Side-chain recognition between an antibody Fv and a Nif11 domain-containing protein

The starting design is an antibody Fv that sits across helices and adjoining loops of a Nif11 domain-containing protein from Synechococcales, with both VH and VL touching the target. All structures and binding outcomes described here are computational predictions, not measurements.

Target sequence: MSSNAAALYAQISSNPEQTQALFRQALQDPSGAMESICGLGKQLGLPVTPEDVRTHLASLDDDDSNRWLVKARGGL

Starting design: VH: QVQLQQSGPRLVRPSQTLSLTCAISGDSISTSSYDWSWIRQSPSRGLEWLGRTYYSAKWSNDYAVSVKSRITVNPDTSRNQFTLQLNSVTPEDTALYYCARNLEEDPRYVSFALAYWGQGTLVTVSS VL: QSALTQPASVSGSPGQSITISCTGTSSGGVRMGLVNWYQQHPDKAPKVLLYEVSKRPSGVSSRFSGSKSGNTASLTISGLQAEDQADYHCSSLTSTGLTVFGGGTKLTVL

Residues are numbered sequentially along each chain, not by an antibody scheme. Binder residues carry the label VH or VL, and unlabelled residues belong to the target. The first two VH loops meet Arg73 and the stretch from Leu27 to Asp29, while the third runs past Arg67, Val70 and Lys71. The first VL loop covers the region from Leu57 to Val70. Each variant is compared with the parent sequence, meaning the best design up to that point.

For this binder, VH Asp35Glu is predicted to hinder binding. The CDR-H1 aspartate lies against Arg73 and forms a salt bridge with it, whereas the variant has no reliable pose. Glutamate keeps the charge but adds a methylene group, which suggests that the placement of the carboxylate matters.

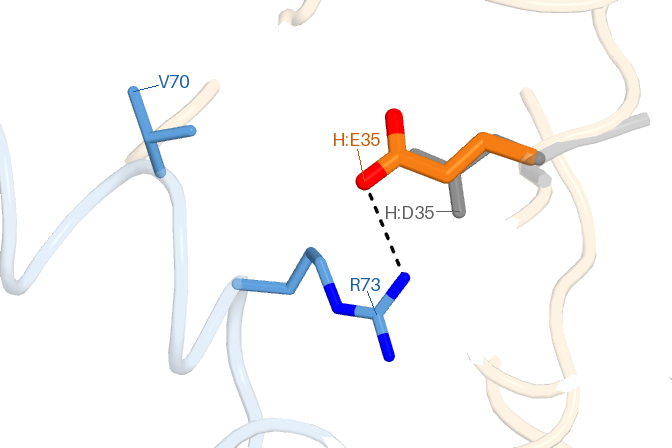
VH Asp35Glu beside Val70 and Arg73, with the old side chain gray, the new one orange and target residues blue. Here and below, any dashes link polar atoms that lie close in one sampled model; the discussion ignores those that don't recur across predictions.

With VL Leu34Trp in place, the binder is expected to hold the target more loosely. The CDR-L1 leucine rests on a helical patch made of Asn66, Leu69 and Val70. The variant cannot be placed with confidence, but a rigid indole may simply be too large for this space.

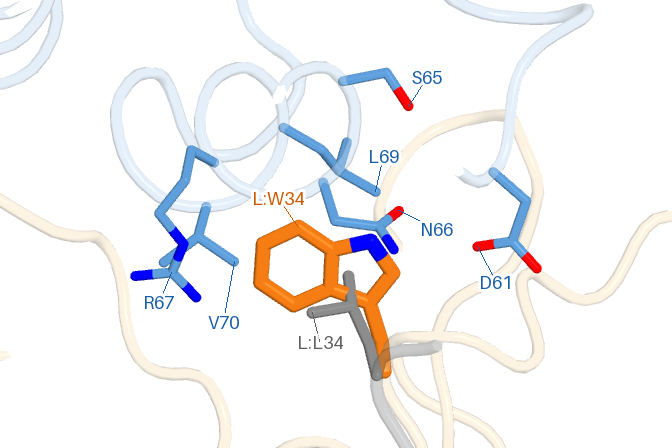
VL Leu34Trp, laid onto the parent pose, near Asn66, Leu69 and Val70.

Predicted binding strength for VH Asp35Tyr is lower than for the parent sequence. A neutral phenol cannot replace the salt bridge to Arg73, and no dependable structure emerges to show whether the ring could stack on the arginine instead.

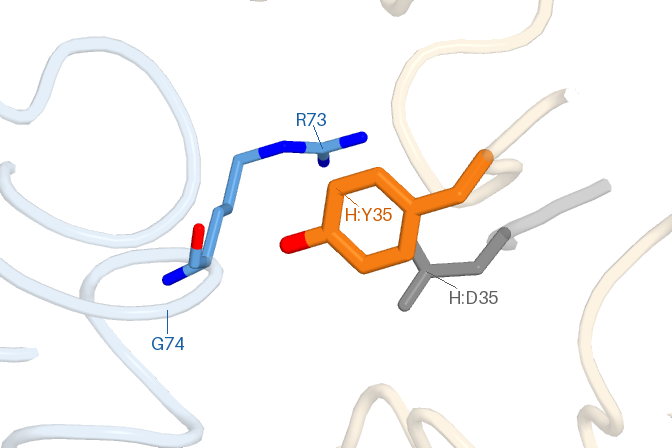
VH Asp35Tyr with Arg73 and Gly74.

For VH Ser32Arg/VL Thr96Asn, computed binding to the target is lower. The serine makes a hydrogen bond to Gln28 and a backbone hydrogen bond with Arg73, while the CDR-L3 threonine only grazes Leu69, Arg73 and Gly74. A long, positive side chain may be unwelcome so near Arg73, but the pose is uncertain and either change could be responsible.

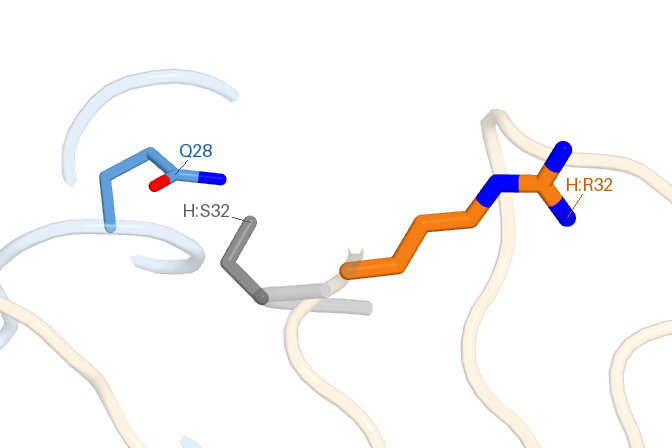
VH Ser32Arg with Gln28.

Introduced into this binder, VH Tyr109Asp is a predicted improvement for binding. The CDR-H3 tyrosine leans on Arg67, whereas the aspartate makes no persistent contact, and VH Ser56 loses its hydrogen bond to the Asp29 backbone. These contacts do not explain the gain, although a negative charge may suit the neighbourhood of Arg67 and Lys71 even at a distance. This variant becomes the parent sequence.

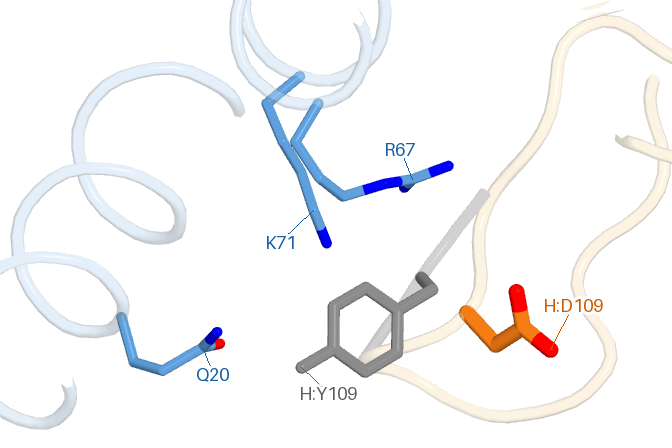
VH Tyr109Asp with Gln20, Arg67 and Lys71.

In the new parent, VL Glu52Ile hinders modelled binding. The CDR-L2 glutamate forms a salt bridge with Arg67, and isoleucine finds no lasting partner. Contacts shift elsewhere: VH Ser33 takes over from VH Ser32 in backbone bonding to Arg73, CDR-H3 gains contacts with Val70 and Lys71, and VH Ala57 no longer rests on Asp29. The rearrangement apparently fails to make up for the lost charge pair.

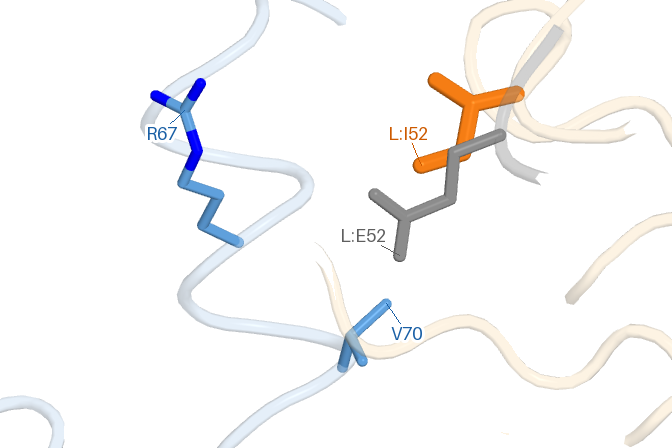
VL Glu52Ile with Arg67 and Val70.

Once VH Ala57Ser is made, the binder is predicted to bind about as before. Both residues lie against Asp29 and form a main-chain hydrogen bond with the Gln28 backbone, and serine adds a hydrogen bond to Asp29. That bond may only repay the cost of taking the polar groups out of water. The parent sequence keeps alanine at this CDR-H2 position.

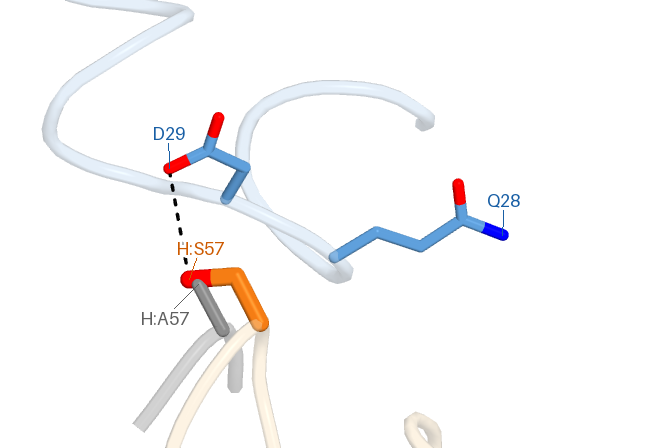
VH Ala57Ser with Gln28 and Asp29.

Computed binding strength for VH Asp35Ser is far lower than for the parent sequence, and the complex has no well-defined pose. Serine lacks the charge that pairs with Arg73 and offers less surface for the arginine to rest on. Losing both together may account for the size of the drop.

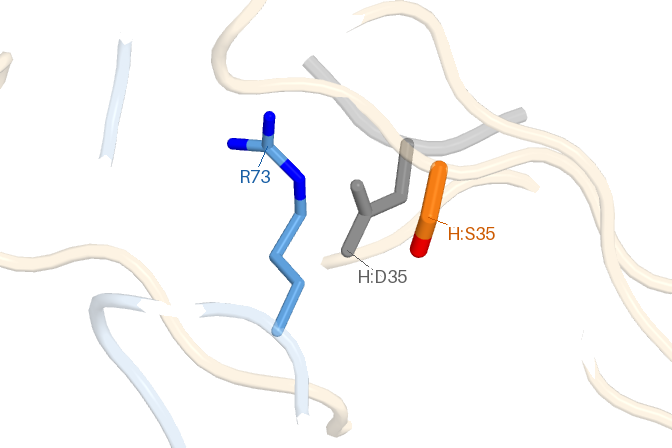
VH Asp35Ser with Arg73.

For VH Arg108Asp, predicted binding to the target is higher. The CDR-H3 arginine lies along Gln20 and makes a backbone hydrogen bond with Lys71. Aspartate keeps these interactions and adds a hydrogen bond to Gln20 and a salt bridge with Arg24. The likely benefit is that a basic patch of the target now faces an opposite charge. The change is carried forward alongside VH Tyr109Asp.

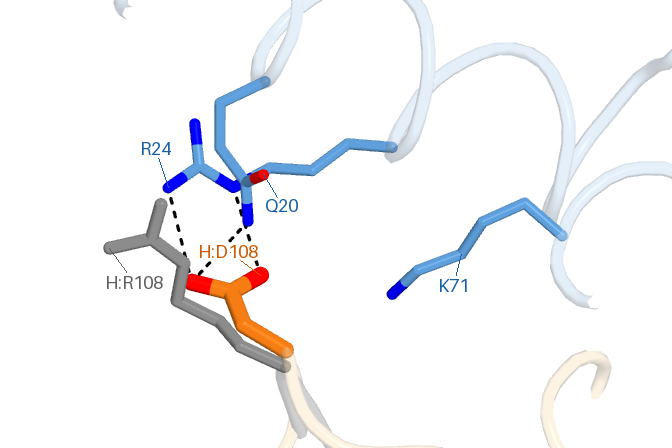
VH Arg108Asp with Gln20, Arg24 and Lys71.

Introduced together, VH Ala57Ser/VL Met32Tyr are a large setback for predicted binding. In the parent, the alanine contacts Gln28 and Asp29 and the methionine just brushes Asp61, but the variant yields no trustworthy structure. Because VH Ala57Ser alone is about neutral in an earlier parent, suspicion falls on the tyrosine, whose ring may fit beside the Asp61 loop less easily than a flexible methionine.

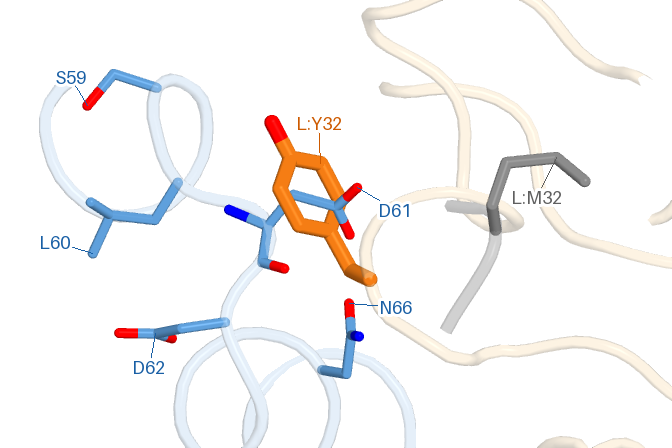
VL Met32Tyr, laid onto the parent pose, near Leu60, Asp61 and Asp62.

For this binder, VH Ser56Phe is predicted to hinder binding severely. The small CDR-H2 serine forms hydrogen bonds with the backbone of Leu27, Gln28 and Asp29. Phenylalanine has no hydroxyl and probably cannot fit so close to the target's main chain, though its own contacts remain unresolved.

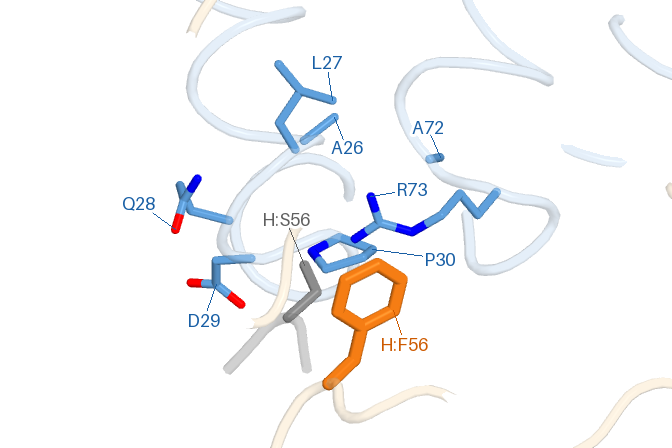
VH Ser56Phe with the Ala26 to Pro30 segment, Ala72 and Arg73.

With VL Arg31Val in place, the modelled binder holds the target much more loosely. This CDR-L1 arginine hydrogen-bonds to the backbone of Leu57 and Leu60 as well as to Ser65 and Asn66, and it lies against Asp61, Asn66 and Leu69. The variant settles into no reliable pose. A short, nonpolar valine presumably lacks both the reach and the donor groups to sustain such a network.

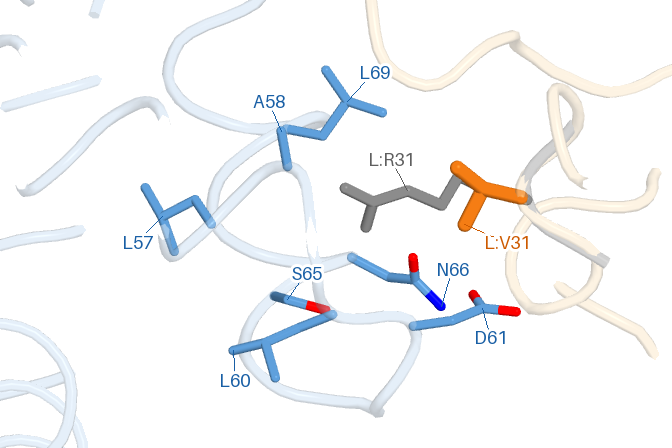
VL Arg31Val, laid onto the parent pose, near Leu57, Leu60, Asp61, Ser65, Asn66 and Leu69.

Predicted binding strength for VH Ser32Thr/VH Pro107Met is higher than for the parent sequence. Threonine keeps the packing against Gln28 and the backbone bond with Arg73, but gives up the hydrogen bond to Gln28. In CDR-H3, proline skims Lys71 and methionine skims both Lys71 and Arg24. Elsewhere, VL Arg31 loses its bond to Ser65. The contacts offer no clear reason for the gain, and neither change can be credited alone. Both enter the parent sequence.

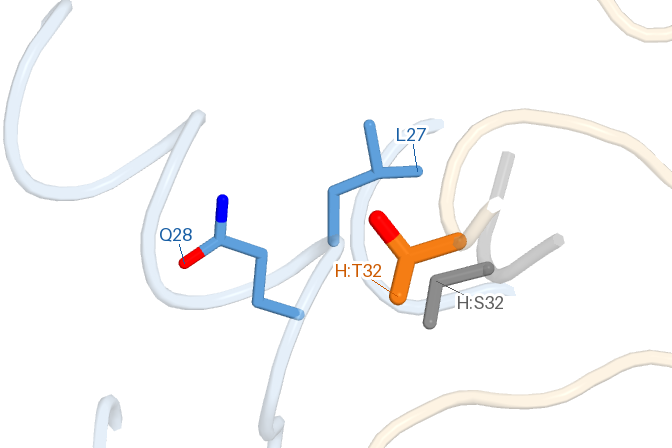
VH Ser32Thr with Leu27 and Gln28.

For VH Ser33Asp/VH Tyr34Asp, computed binding is much lower. Before and after, VH position 33 has only glancing contact with Leu27 and Arg73, and VH position 34 with Arg73, so the contacts leave the loss unexplained. Crowding new carboxylates beside VH Asp35, or removing an aromatic ring that may support CDR-H1, could disturb the loop.

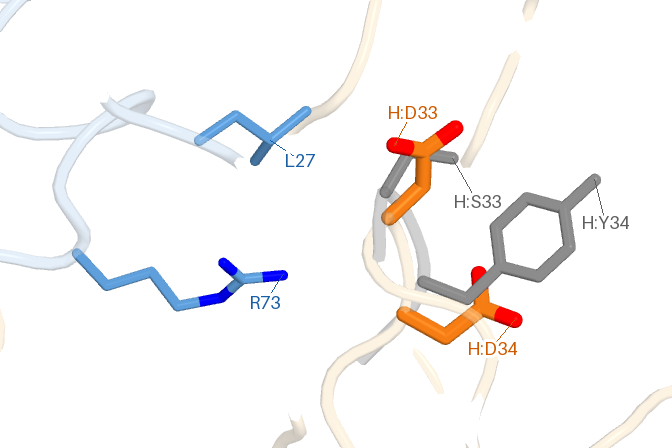
VH Ser33Asp/VH Tyr34Asp with Leu27 and Arg73.

Introduced into this binder, VH Asp35Ile/VH Met107Pro is a predicted setback for binding. Isoleucine still rests against Arg73 but forms no salt bridge, and the restored proline only grazes Leu27. VH Tyr54 and VH Ser56 gain hydrogen bonds to Arg73, while VH Ser56 loses its bond to the Asp29 backbone and VH Asp108 its salt bridge with Arg24. The missing charge pairs are a plausible cause, though the effects of the two changes cannot be separated.

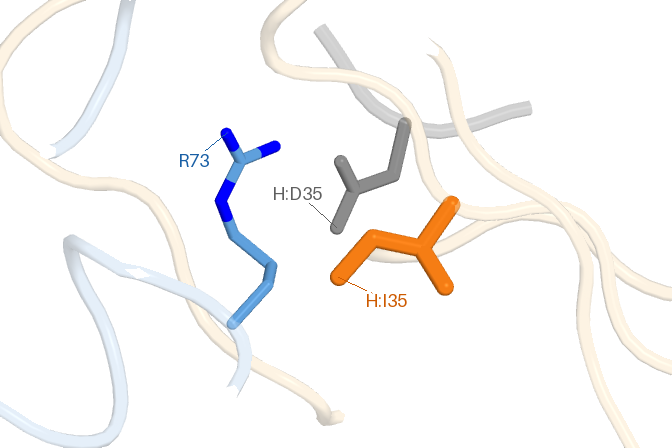
VH Asp35Ile with Arg73.

For this binder, VH Asp108Ser/VH Val110Leu hinders computed binding. Serine gives up the aspartate's interactions with Gln20 and Arg24 and retains only a faint contact with Lys71. Leucine engages the target more than the marginal valine does, lying against Leu27 and making a backbone hydrogen bond with Arg67, and further contacts appear at Arg73 and Asp61. The loss of the acidic partner for Arg24 may outweigh these additions, but neither change is tested alone.

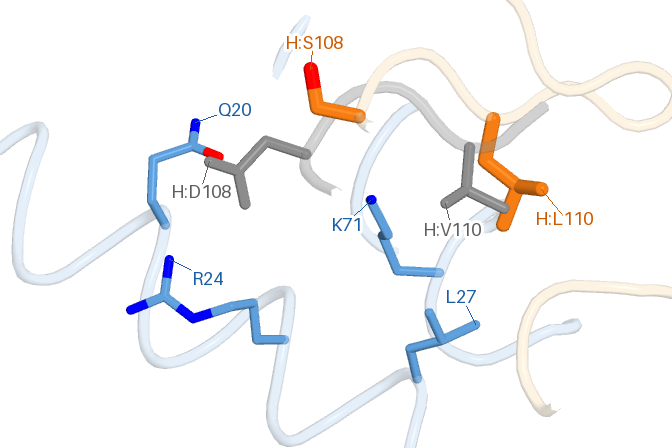
VH Asp108Ser/VH Val110Leu with Gln20, Arg24, Leu27 and Lys71.

Once VL Leu34Ser is made, the binder is expected to bind far more loosely. Leucine sits against Asn66 and Val70 in this parent, whereas serine scarcely reaches Asn66. Neighbouring CDR-L1 residues gain contacts with Asp61, and VH Ser56 loses its bond to the Asp29 backbone. Taken with the tryptophan variant, this suggests that the site needs a hydrophobic side chain of intermediate size.

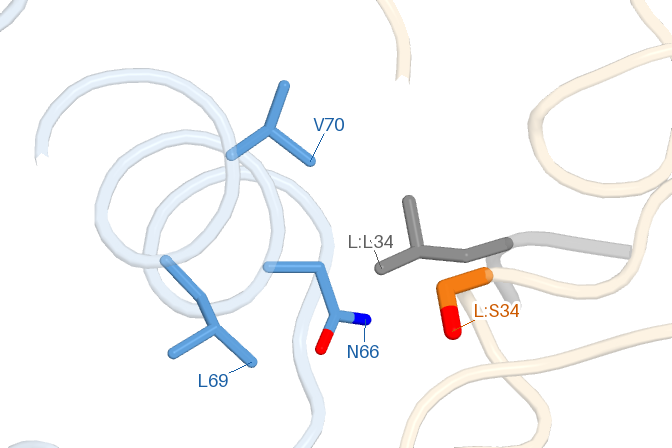
VL Leu34Ser with Asn66, Leu69 and Val70.

The best design of the series carries VH Ser32Thr/VH Pro107Met/VH Arg108Asp/VH Tyr109Asp, with VL unchanged. Its predicted binding is far better than that of the starting design, and its interface is modelled with confidence.

Final design: VH: QVQLQQSGPRLVRPSQTLSLTCAISGDSISTTSYDWSWIRQSPSRGLEWLGRTYYSAKWSNDYAVSVKSRITVNPDTSRNQFTLQLNSVTPEDTALYYCARNLEEDMDDVSFALAYWGQGTLVTVSS VL: QSALTQPASVSGSPGQSITISCTGTSSGGVRMGLVNWYQQHPDKAPKVLLYEVSKRPSGVSSRFSGSKSGNTASLTISGLQAEDQADYHCSSLTSTGLTVFGGGTKLTVL

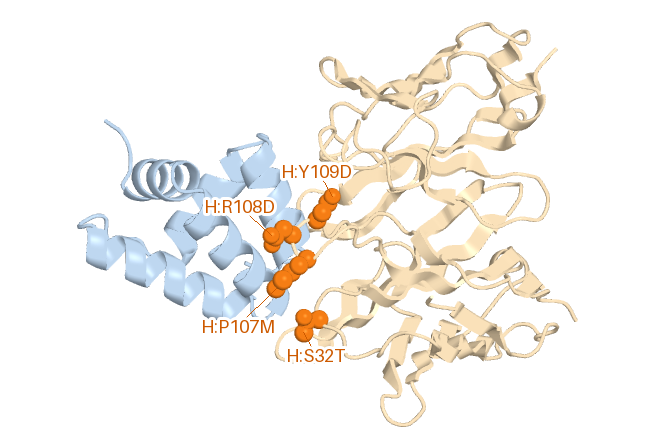
The whole final complex, with the target pale blue, the binder pale orange and the side chains that differ from the start as orange spheres.

Against this target, the predictions favor acidic side chains placed to meet particular arginines. VH Asp35 pairs with Arg73, which is also flanked by VH Arg52 and VH Tyr54, and VH Asp108 pairs with Arg24. Near Arg67, aspartate is preferred to tyrosine at VH position 109 and glutamate to isoleucine at VL position 52, although neither is a principal contact in the final complex. The predictions also favor a small hydrogen-bonding serine at VH position 56 against the Leu27 to Asp29 backbone, a long arginine donor at VL position 31 beside Asn66 and Leu69, and a medium-sized hydrophobic leucine at VL position 34 against Asn66 and Val70. VH Thr32 and VH Met107 are supported only as a pair.

The predictions argue against replacing VH Asp35, even with glutamate, against shortening VL Arg31 or VL Leu34, and against bulky rings at VH position 56, VL position 34 and probably VL position 32. They also disfavor adding aspartates together at VH positions 33 and 34, so the value of negative charge on this surface depends on where it sits.